# A nanobody against a Burkholderia HEPN domain protein

The starting design was a nanobody (VHH) that sat against a mostly helical face of a HEPN domain-containing protein from Burkholderia, using all three CDRs and part of its framework.

Target sequence: MSPLDFIEVARLLAASQNSEAAMRSAVSRAYYGALHNCNECVPKDFAPKAEEFVDASSHRAIIDAMERWGRQLVPRRTEAQQAARLISKLKRLRVQADYKVTTEWDVDASACIATAEKIVQLTTDASGKYCSRENG

Starting nanobody: QVQLVESGGGLVQAGGSLRLSCAASRSDIRLHFMGWYRQAPGKQRELVADIDTGGNTEYADSVKGRFTIARDNAKNTAYLQMNSLKPEDTAVYYCNALSFIGGLLDLWGQGTQVTVSS

Predicted starting complex, target first:
Amino acid sequence: MSPLDFIEVARLLAASQNSEAAMRSAVSRAYYGALHNCNECVPKDFAPKAEEFVDASSHRAIIDAMERWGRQLVPRRTEAQQAARLISKLKRLRVQADYKVTTEWDVDASACIATAEKIVQLTTDASGKYCSRENG
Amino acid sequence: QVQLVESGGGLVQAGGSLRLSCAASRSDIRLHFMGWYRQAPGKQRELVADIDTGGNTEYADSVKGRFTIARDNAKNTAYLQMNSLKPEDTAVYYCNALSFIGGLLDLWGQGTQVTVSS
Repeated sequence: MSPLDFIEVARLLAASQNSEAAMRSAVSRAYYGALHNCNECVPKDFAPKAEEFVDASSHRAIIDAMERWGRQLVPRRTEAQQAARLISKLKRLRVQADYKVTTEWDVDASACIATAEKIVQLTTDASGKYCSRENG
Repeated sequence: QVQLVESGGGLVQAGGSLRLSCAASRSDIRLHFMGWYRQAPGKQRELVADIDTGGNTEYADSVKGRFTIARDNAKNTAYLQMNSLKPEDTAVYYCNALSFIGGLLDLWGQGTQVTVSS
């Protein structure tokens, strides 16, 4: 199973029923697809270290790693920077989708799915060609 | 075409205050995360503060307690109140508007210089 499978599930949820629960679930799946992709694409030198999980969630540790990647003098560092920014915003929307169930839901699940896809594209571009999601 | 125009930058002595404004045209900021980023010479652009559509805020650790982001939806403008300024706050400050409603829209202003003298 790959991160793209989560994003495909998000598409199916967004398309199958137009319920708020389905839309919230789509946002959550899109976010996890993007997050997992970031974790697999981030170079080993910038990957989270064990001590980062002591005082921070694995989500924050992965996002911090993306930010470290974007600060390096590497080809396409701008793509890593933008991926880090977008995943951070998508994380905040995922928190709303999963946990703020009594508030009005006006977030566009399709926009969140497109954002997850953009994060995948940006991390692919930033990694060059050896992200584990490329088959062939 | 939607545009963001920053204003309010300038030269200020350490300990002073500035208020940055970001006016949006042809778009309703109620639908956007509004954010301020900064880039110092020789450094990468970093998040300073943002505010989501519901008014929830995030701040960089280096500015917590000194800077406040706000939105005025009636004036279609986001603000960054910067108090107790330090020389290390010297940077070009950029406004960002990011929307997840009706598609992904990710807009940047041209930037405004803030210079804090010691």

Numbering runs sequentially along each chain, with no antibody scheme. The target presented a basic ridge of R85, K89 and R92, met by the binder's D50, D52, E58 and D106. Beside it lay a less polar patch of L86, L93, A111, C112 and T115, covered mainly by CDR3. All structures and binding effects described here came from model predictions, and experiments might show something different.

## The basic ridge

The first variant, N96D/D106W, changed two CDR3 residues. N96 had hydrogen bonded to target R85, while binder D106 had formed a salt bridge with R85 and a hydrogen bond with target Q82. The result was a large predicted loss. No reliable pose emerged, so the new contacts were unknown. Trading an arginine's acidic partner for a bulky indole was a plausible cause, but the two mutations could not be separated.

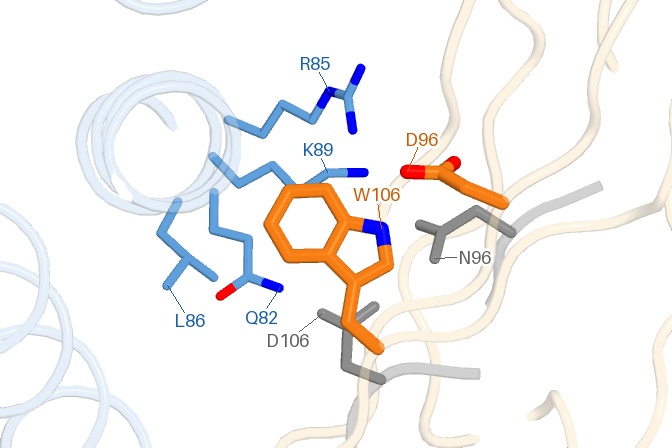
N96D/D106W near target Q82, R85, L86 and K89, with old side chains in gray, new ones in orange and target residues in blue. Here and below, any dashes link polar atoms that lie close in one sampled model; only those that persist from model to model count as bonds in the text.

Binder D106N altered that same partner of target Q82 and R85 on its own. Computed binding went down sharply, again without a dependable pose. Asparagine keeps roughly the size of aspartate and can still hydrogen bond, which suggested that the negative charge mattered here.

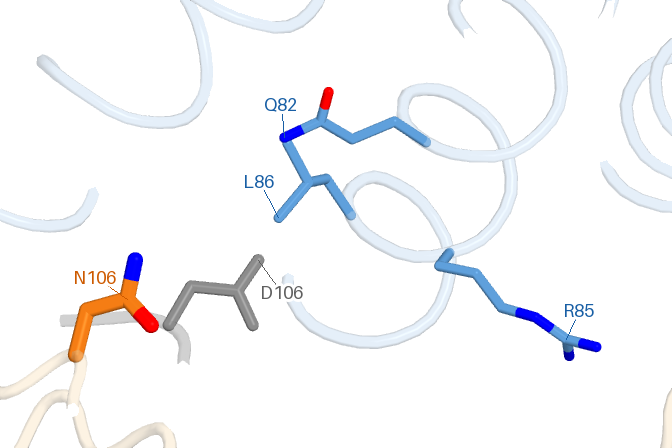
Binder D106N beside target Q82, R85 and L86.

In CDR1, F33H replaced a ring that lay against target K89, R92 and L93. It was computed to be unfavorable, and the complex could not be placed with confidence. Lysine and arginine have long hydrocarbon stems beneath their charged tips, and phenylalanine probably covered these better than the smaller, more polar histidine could.

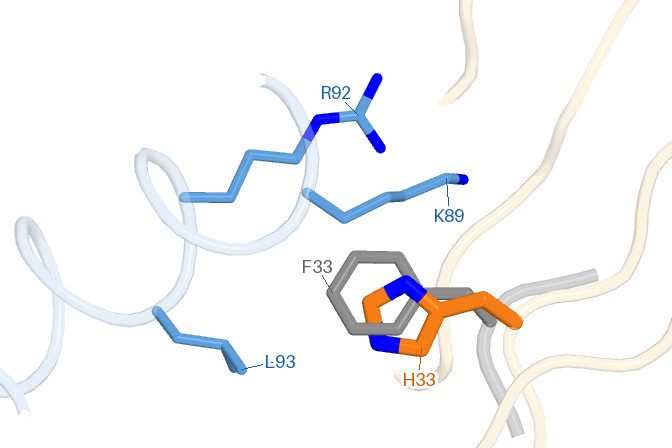
F33H with target K89, R92 and L93.

## CDR3 and the hydrophobic patch

N56G/L98F combined a mutation in CDR2, where N56 made a backbone hydrogen bond to target R92, with one in CDR3, where L98 rested on target L86 and K89. Computed binding stayed about level, and the starting design remained the template, the best design so far. Both new residues kept the old contacts. Elsewhere, binder F100 exchanged target A111 for L90, and binder Q44 lost its packing on target R71. The pair seemed to be tolerated, though opposing effects could have cancelled.

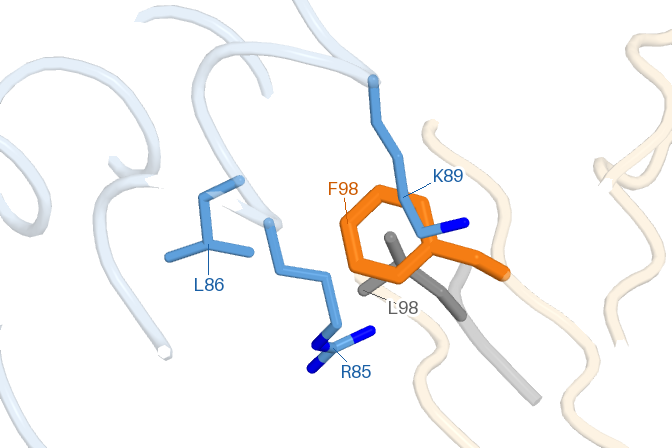
L98F with target R85, L86 and K89.

L98M put a different side chain in place of the leucine against target L86 and K89. This brought a predicted gain and became the template. M98 touched the same residues, while framework Q44 picked up target R77 and binder F100 lost target A111. A flexible, unbranched methionine may have fitted better than leucine or a rigid ring, although the contacts did not settle the reason.

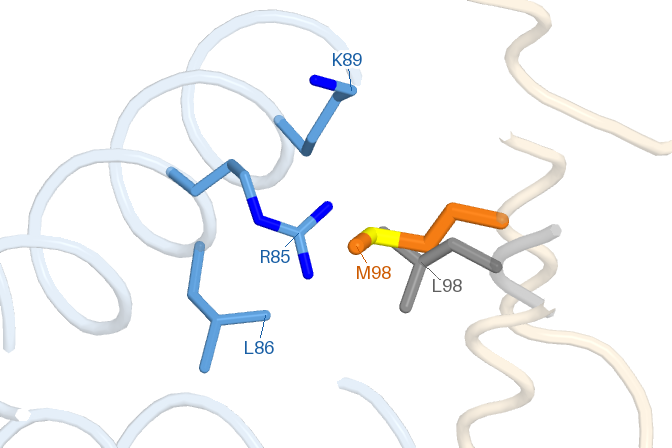
L98M with target R85, L86 and K89.

F100S removed the CDR3 ring that contacted target K89, L93, C112 and T115, at a position whose backbone hydrogen bonded to that of target D108. Computed binding fell steeply. With no trustworthy pose to inspect, the likely explanation was that a small, polar serine could not cover this broad, largely nonpolar surface.

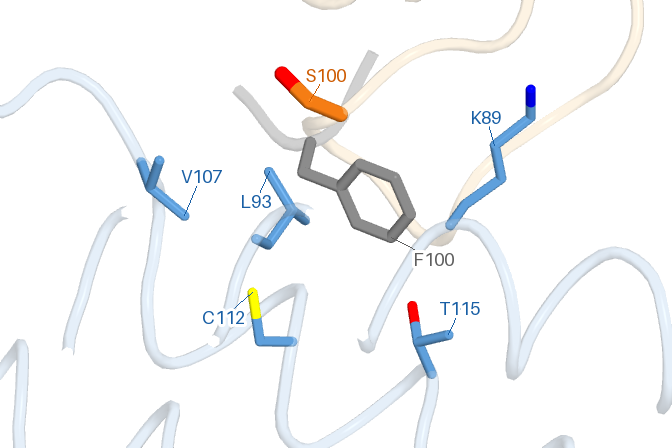
F100S among target K89, L93, V107, C112 and T115.

Further along CDR3, L104H replaced a leucine that leaned on target L86. The outcome was a predicted loss. H104 only grazed target L86, A111 and T115, suggesting that the polar ring gave up a hydrophobic contact without supplying a substitute.

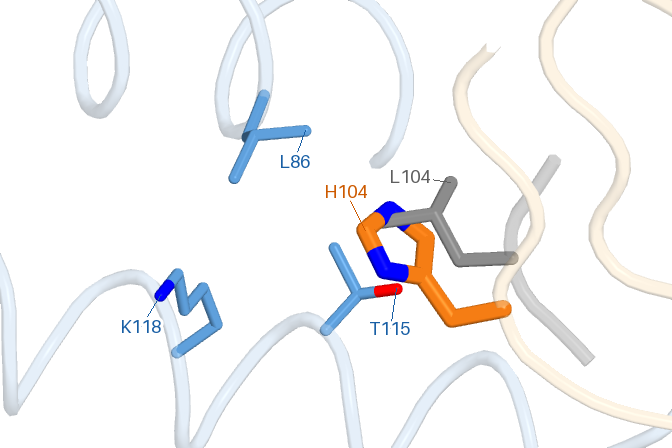
L104H near target L86, T115 and K118.

L104F swapped that same neighbor of target L86 for phenylalanine. Computed binding went up, and the mutation joined L98M in the template. F104 kept the contact with L86, although binder G102 lost its backbone hydrogen bond to target D108. Taken with the histidine result, this pointed to a benefit from a larger nonpolar surface, since a ring alone had not been enough.

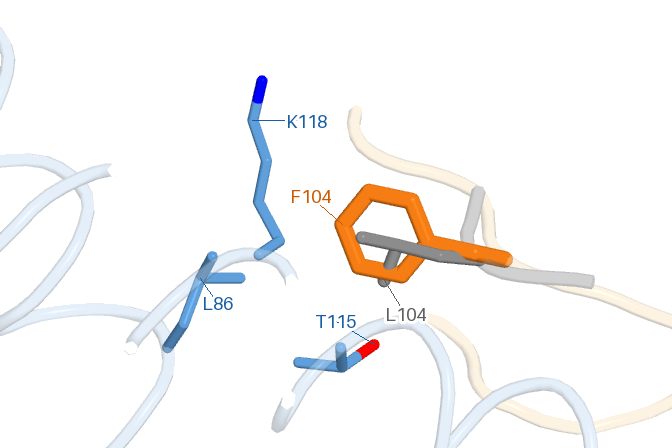
L104F near target L86, T115 and K118.

## Around the center and rim

In CDR1, R30K exchanged one basic residue for another at a position with no persistent target contact. The prediction was essentially unchanged, and the template kept arginine. K30 found no steady partner either, which probably explained the indifference.

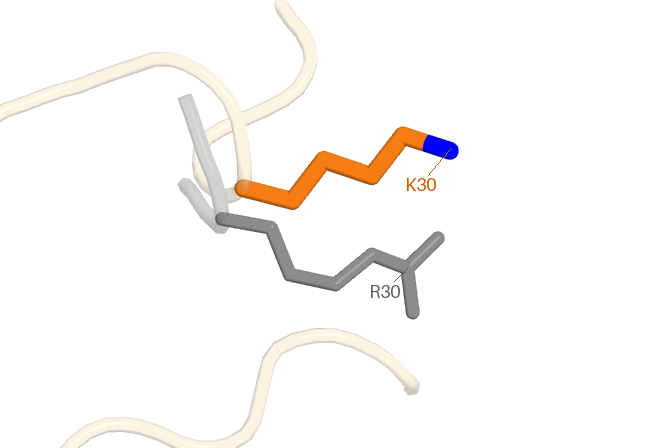
R30K, with no target residue close enough to be drawn.

F100Y/D106E added a hydroxyl to the binder ring that touched target K89, L93, C112 and T115, and lengthened the binder acid paired with target R85. Together they were computed to be strongly unfavorable. Y100 retained only L93 and lost the backbone bond to target D108, whereas E106 kept the salt bridge and hydrogen bonded to target Q82. Binder N96, I101 and G103 also lost their respective contacts with target R85, D106 and D108. Two conservative-looking mutations had apparently unseated much of CDR3. An awkwardly buried hydroxyl was one possible cause, but neither mutation was tested alone.

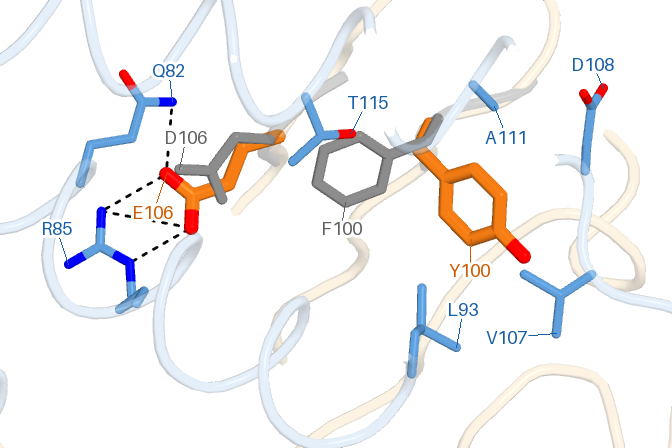
F100Y/D106E, with the old binder laid onto the new pose, near target Q82, R85, L93, V107, D108, A111 and T115.

E58Q neutralized a CDR2 glutamate that lay against target R92 and formed a salt bridge with it. Computed binding held about steady, and the mutation was not kept. Q58 merely brushed target R60, S88 and R92. The bridge may have been dispensable because R92 had other acidic partners in CDR2.

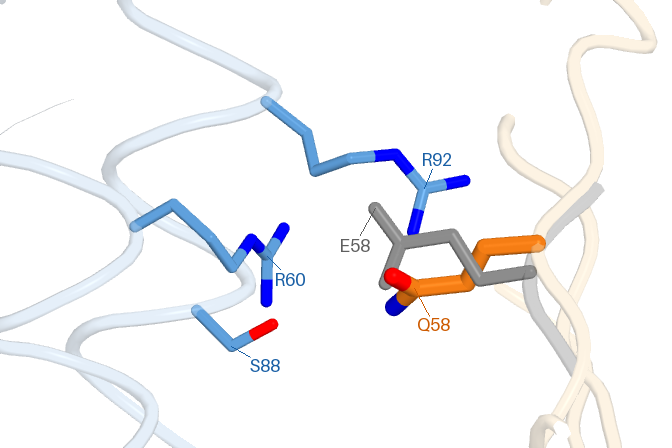
E58Q with target R60, S88 and R92.

F104Y added a hydroxyl to the CDR3 ring resting on target L86. This gave a predicted loss. Y104 still touched L86, so the contacts offered no clear cause. A cost for placing polar atoms here would fit the whole series, since histidine had done worse than leucine and tyrosine worse than phenylalanine.

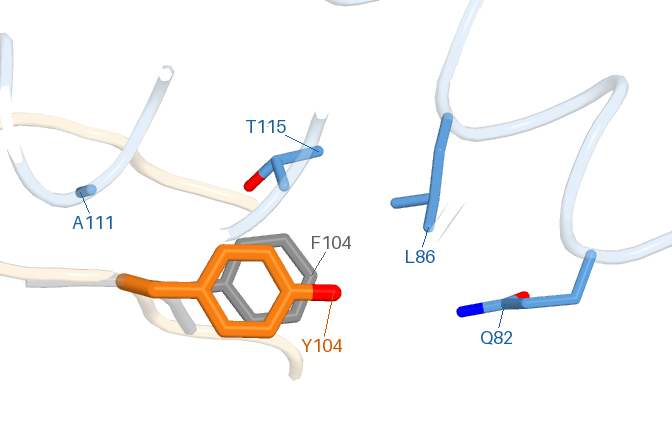
F104Y with target Q82, L86, A111 and T115.

## The surface around target R92, L93 and Q96

In CDR2, T53I replaced a threonine that only just reached target Q96. It was computed to be about neutral and was not carried forward. I53 settled against Q96, and framework Q44 gained a hydrogen bond to the backbone of target G70. Extra nonpolar contact with a polar side chain was perhaps worth little.

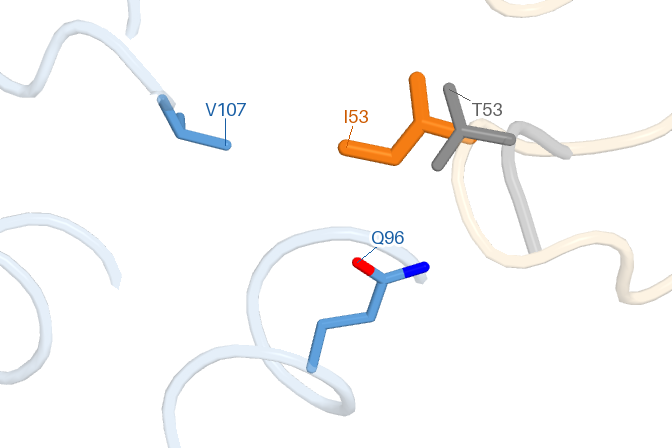
T53I beside target Q96 and V107.

H32N/T53S shrank both a CDR1 histidine with no stable target contact and the threonine at the edge of target Q96. The pair produced a predicted gain and entered the template. N32 now lay against target L93, while S53 had no lasting contact. Binder R30 gained a salt bridge to the target's D106, and M98 shifted from target L86 to R85. Meanwhile, binder D52 lost its salt bridge to target R92, and N96 its hydrogen bond to target R85. The smaller side chains may have let the loops settle differently, but neither could be credited alone.

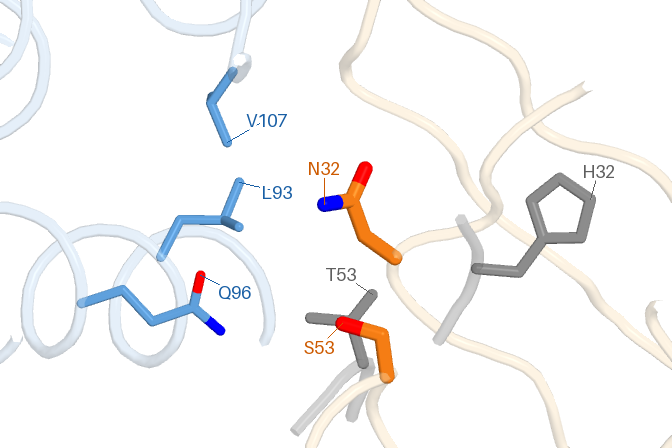
H32N/T53S near target L93, Q96 and V107.

F100V put a small, branched side chain in place of the CDR3 ring, which by then contacted target L93, A111, C112 and T115. Computed binding went down. V100 kept the backbone bond to target D108 and touched L93, V107, A111 and C112. Binder F104 took up target T115, M98 moved back from target R85 to L86, and Y37 regained a hydrogen bond to target K89. Valine probably preserved the pose better than serine because it was nonpolar, yet filled the space less well than phenylalanine.

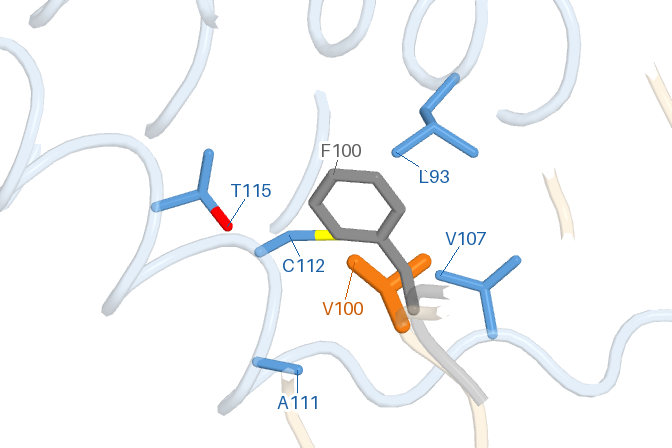
F100V among target L93, V107, A111, C112 and T115.

E58S shortened and neutralized the CDR2 residue that formed a salt bridge with target R92. There was no appreciable predicted change, so the template kept glutamate. S58 scarcely reached R92. As with glutamine, this implied that the bridge contributed little overall.

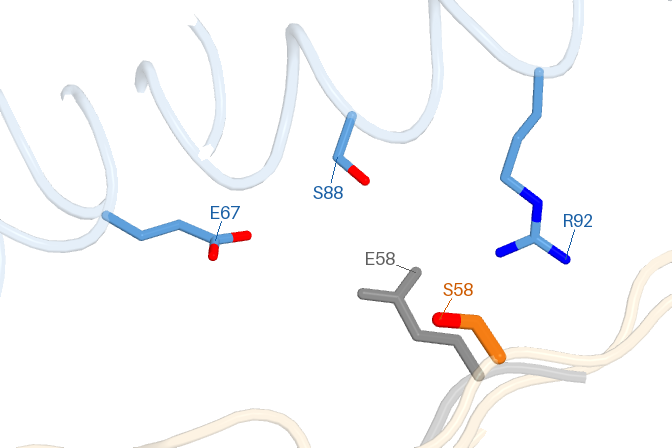
E58S with target E67, S88 and R92.

## The whole interface

The best design carried H32N/T53S/L98M/L104F. It showed a large predicted gain over the start, and its interface was modelled with confidence.

Final nanobody: QVQLVESGGGLVQAGGSLRLSCAASRSDIRLNFMGWYRQAPGKQRELVADIDSGGNTEYADSVKGRFTIARDNAKNTAYLQMNSLKPEDTAVYYCNAMSFIGGFLDLWGQGTQVTVSS

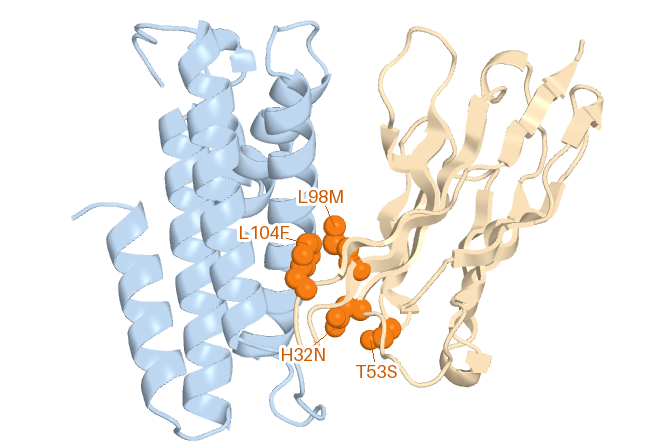
The final complex, with the target in pale blue, the binder in pale orange and the side chains that differ from the start as orange spheres.

The predictions favored a binder that met the basic ridge with acids and covered the neighboring patch with nonpolar side chains. On the ridge, that meant aspartate at binder position 106 facing target R85, and phenylalanine at 33 across target K89, R92 and L93. Binder D50 bridged target K89 and R92, and framework Y37 and Q44 extended the interface, though none of these was mutated. The charge at binder position 58 appeared optional.

On the patch, the preferred binder residues were phenylalanine at 100, with its backbone paired to target D108, phenylalanine at 104 against target L86, and methionine nearby at 98. N32 and S53 were favored as a pair. The changes to avoid, by these predictions, were neutralizing binder D106, shrinking F100, combining F100Y with D106E, and placing polar rings at binder positions 33 or 104.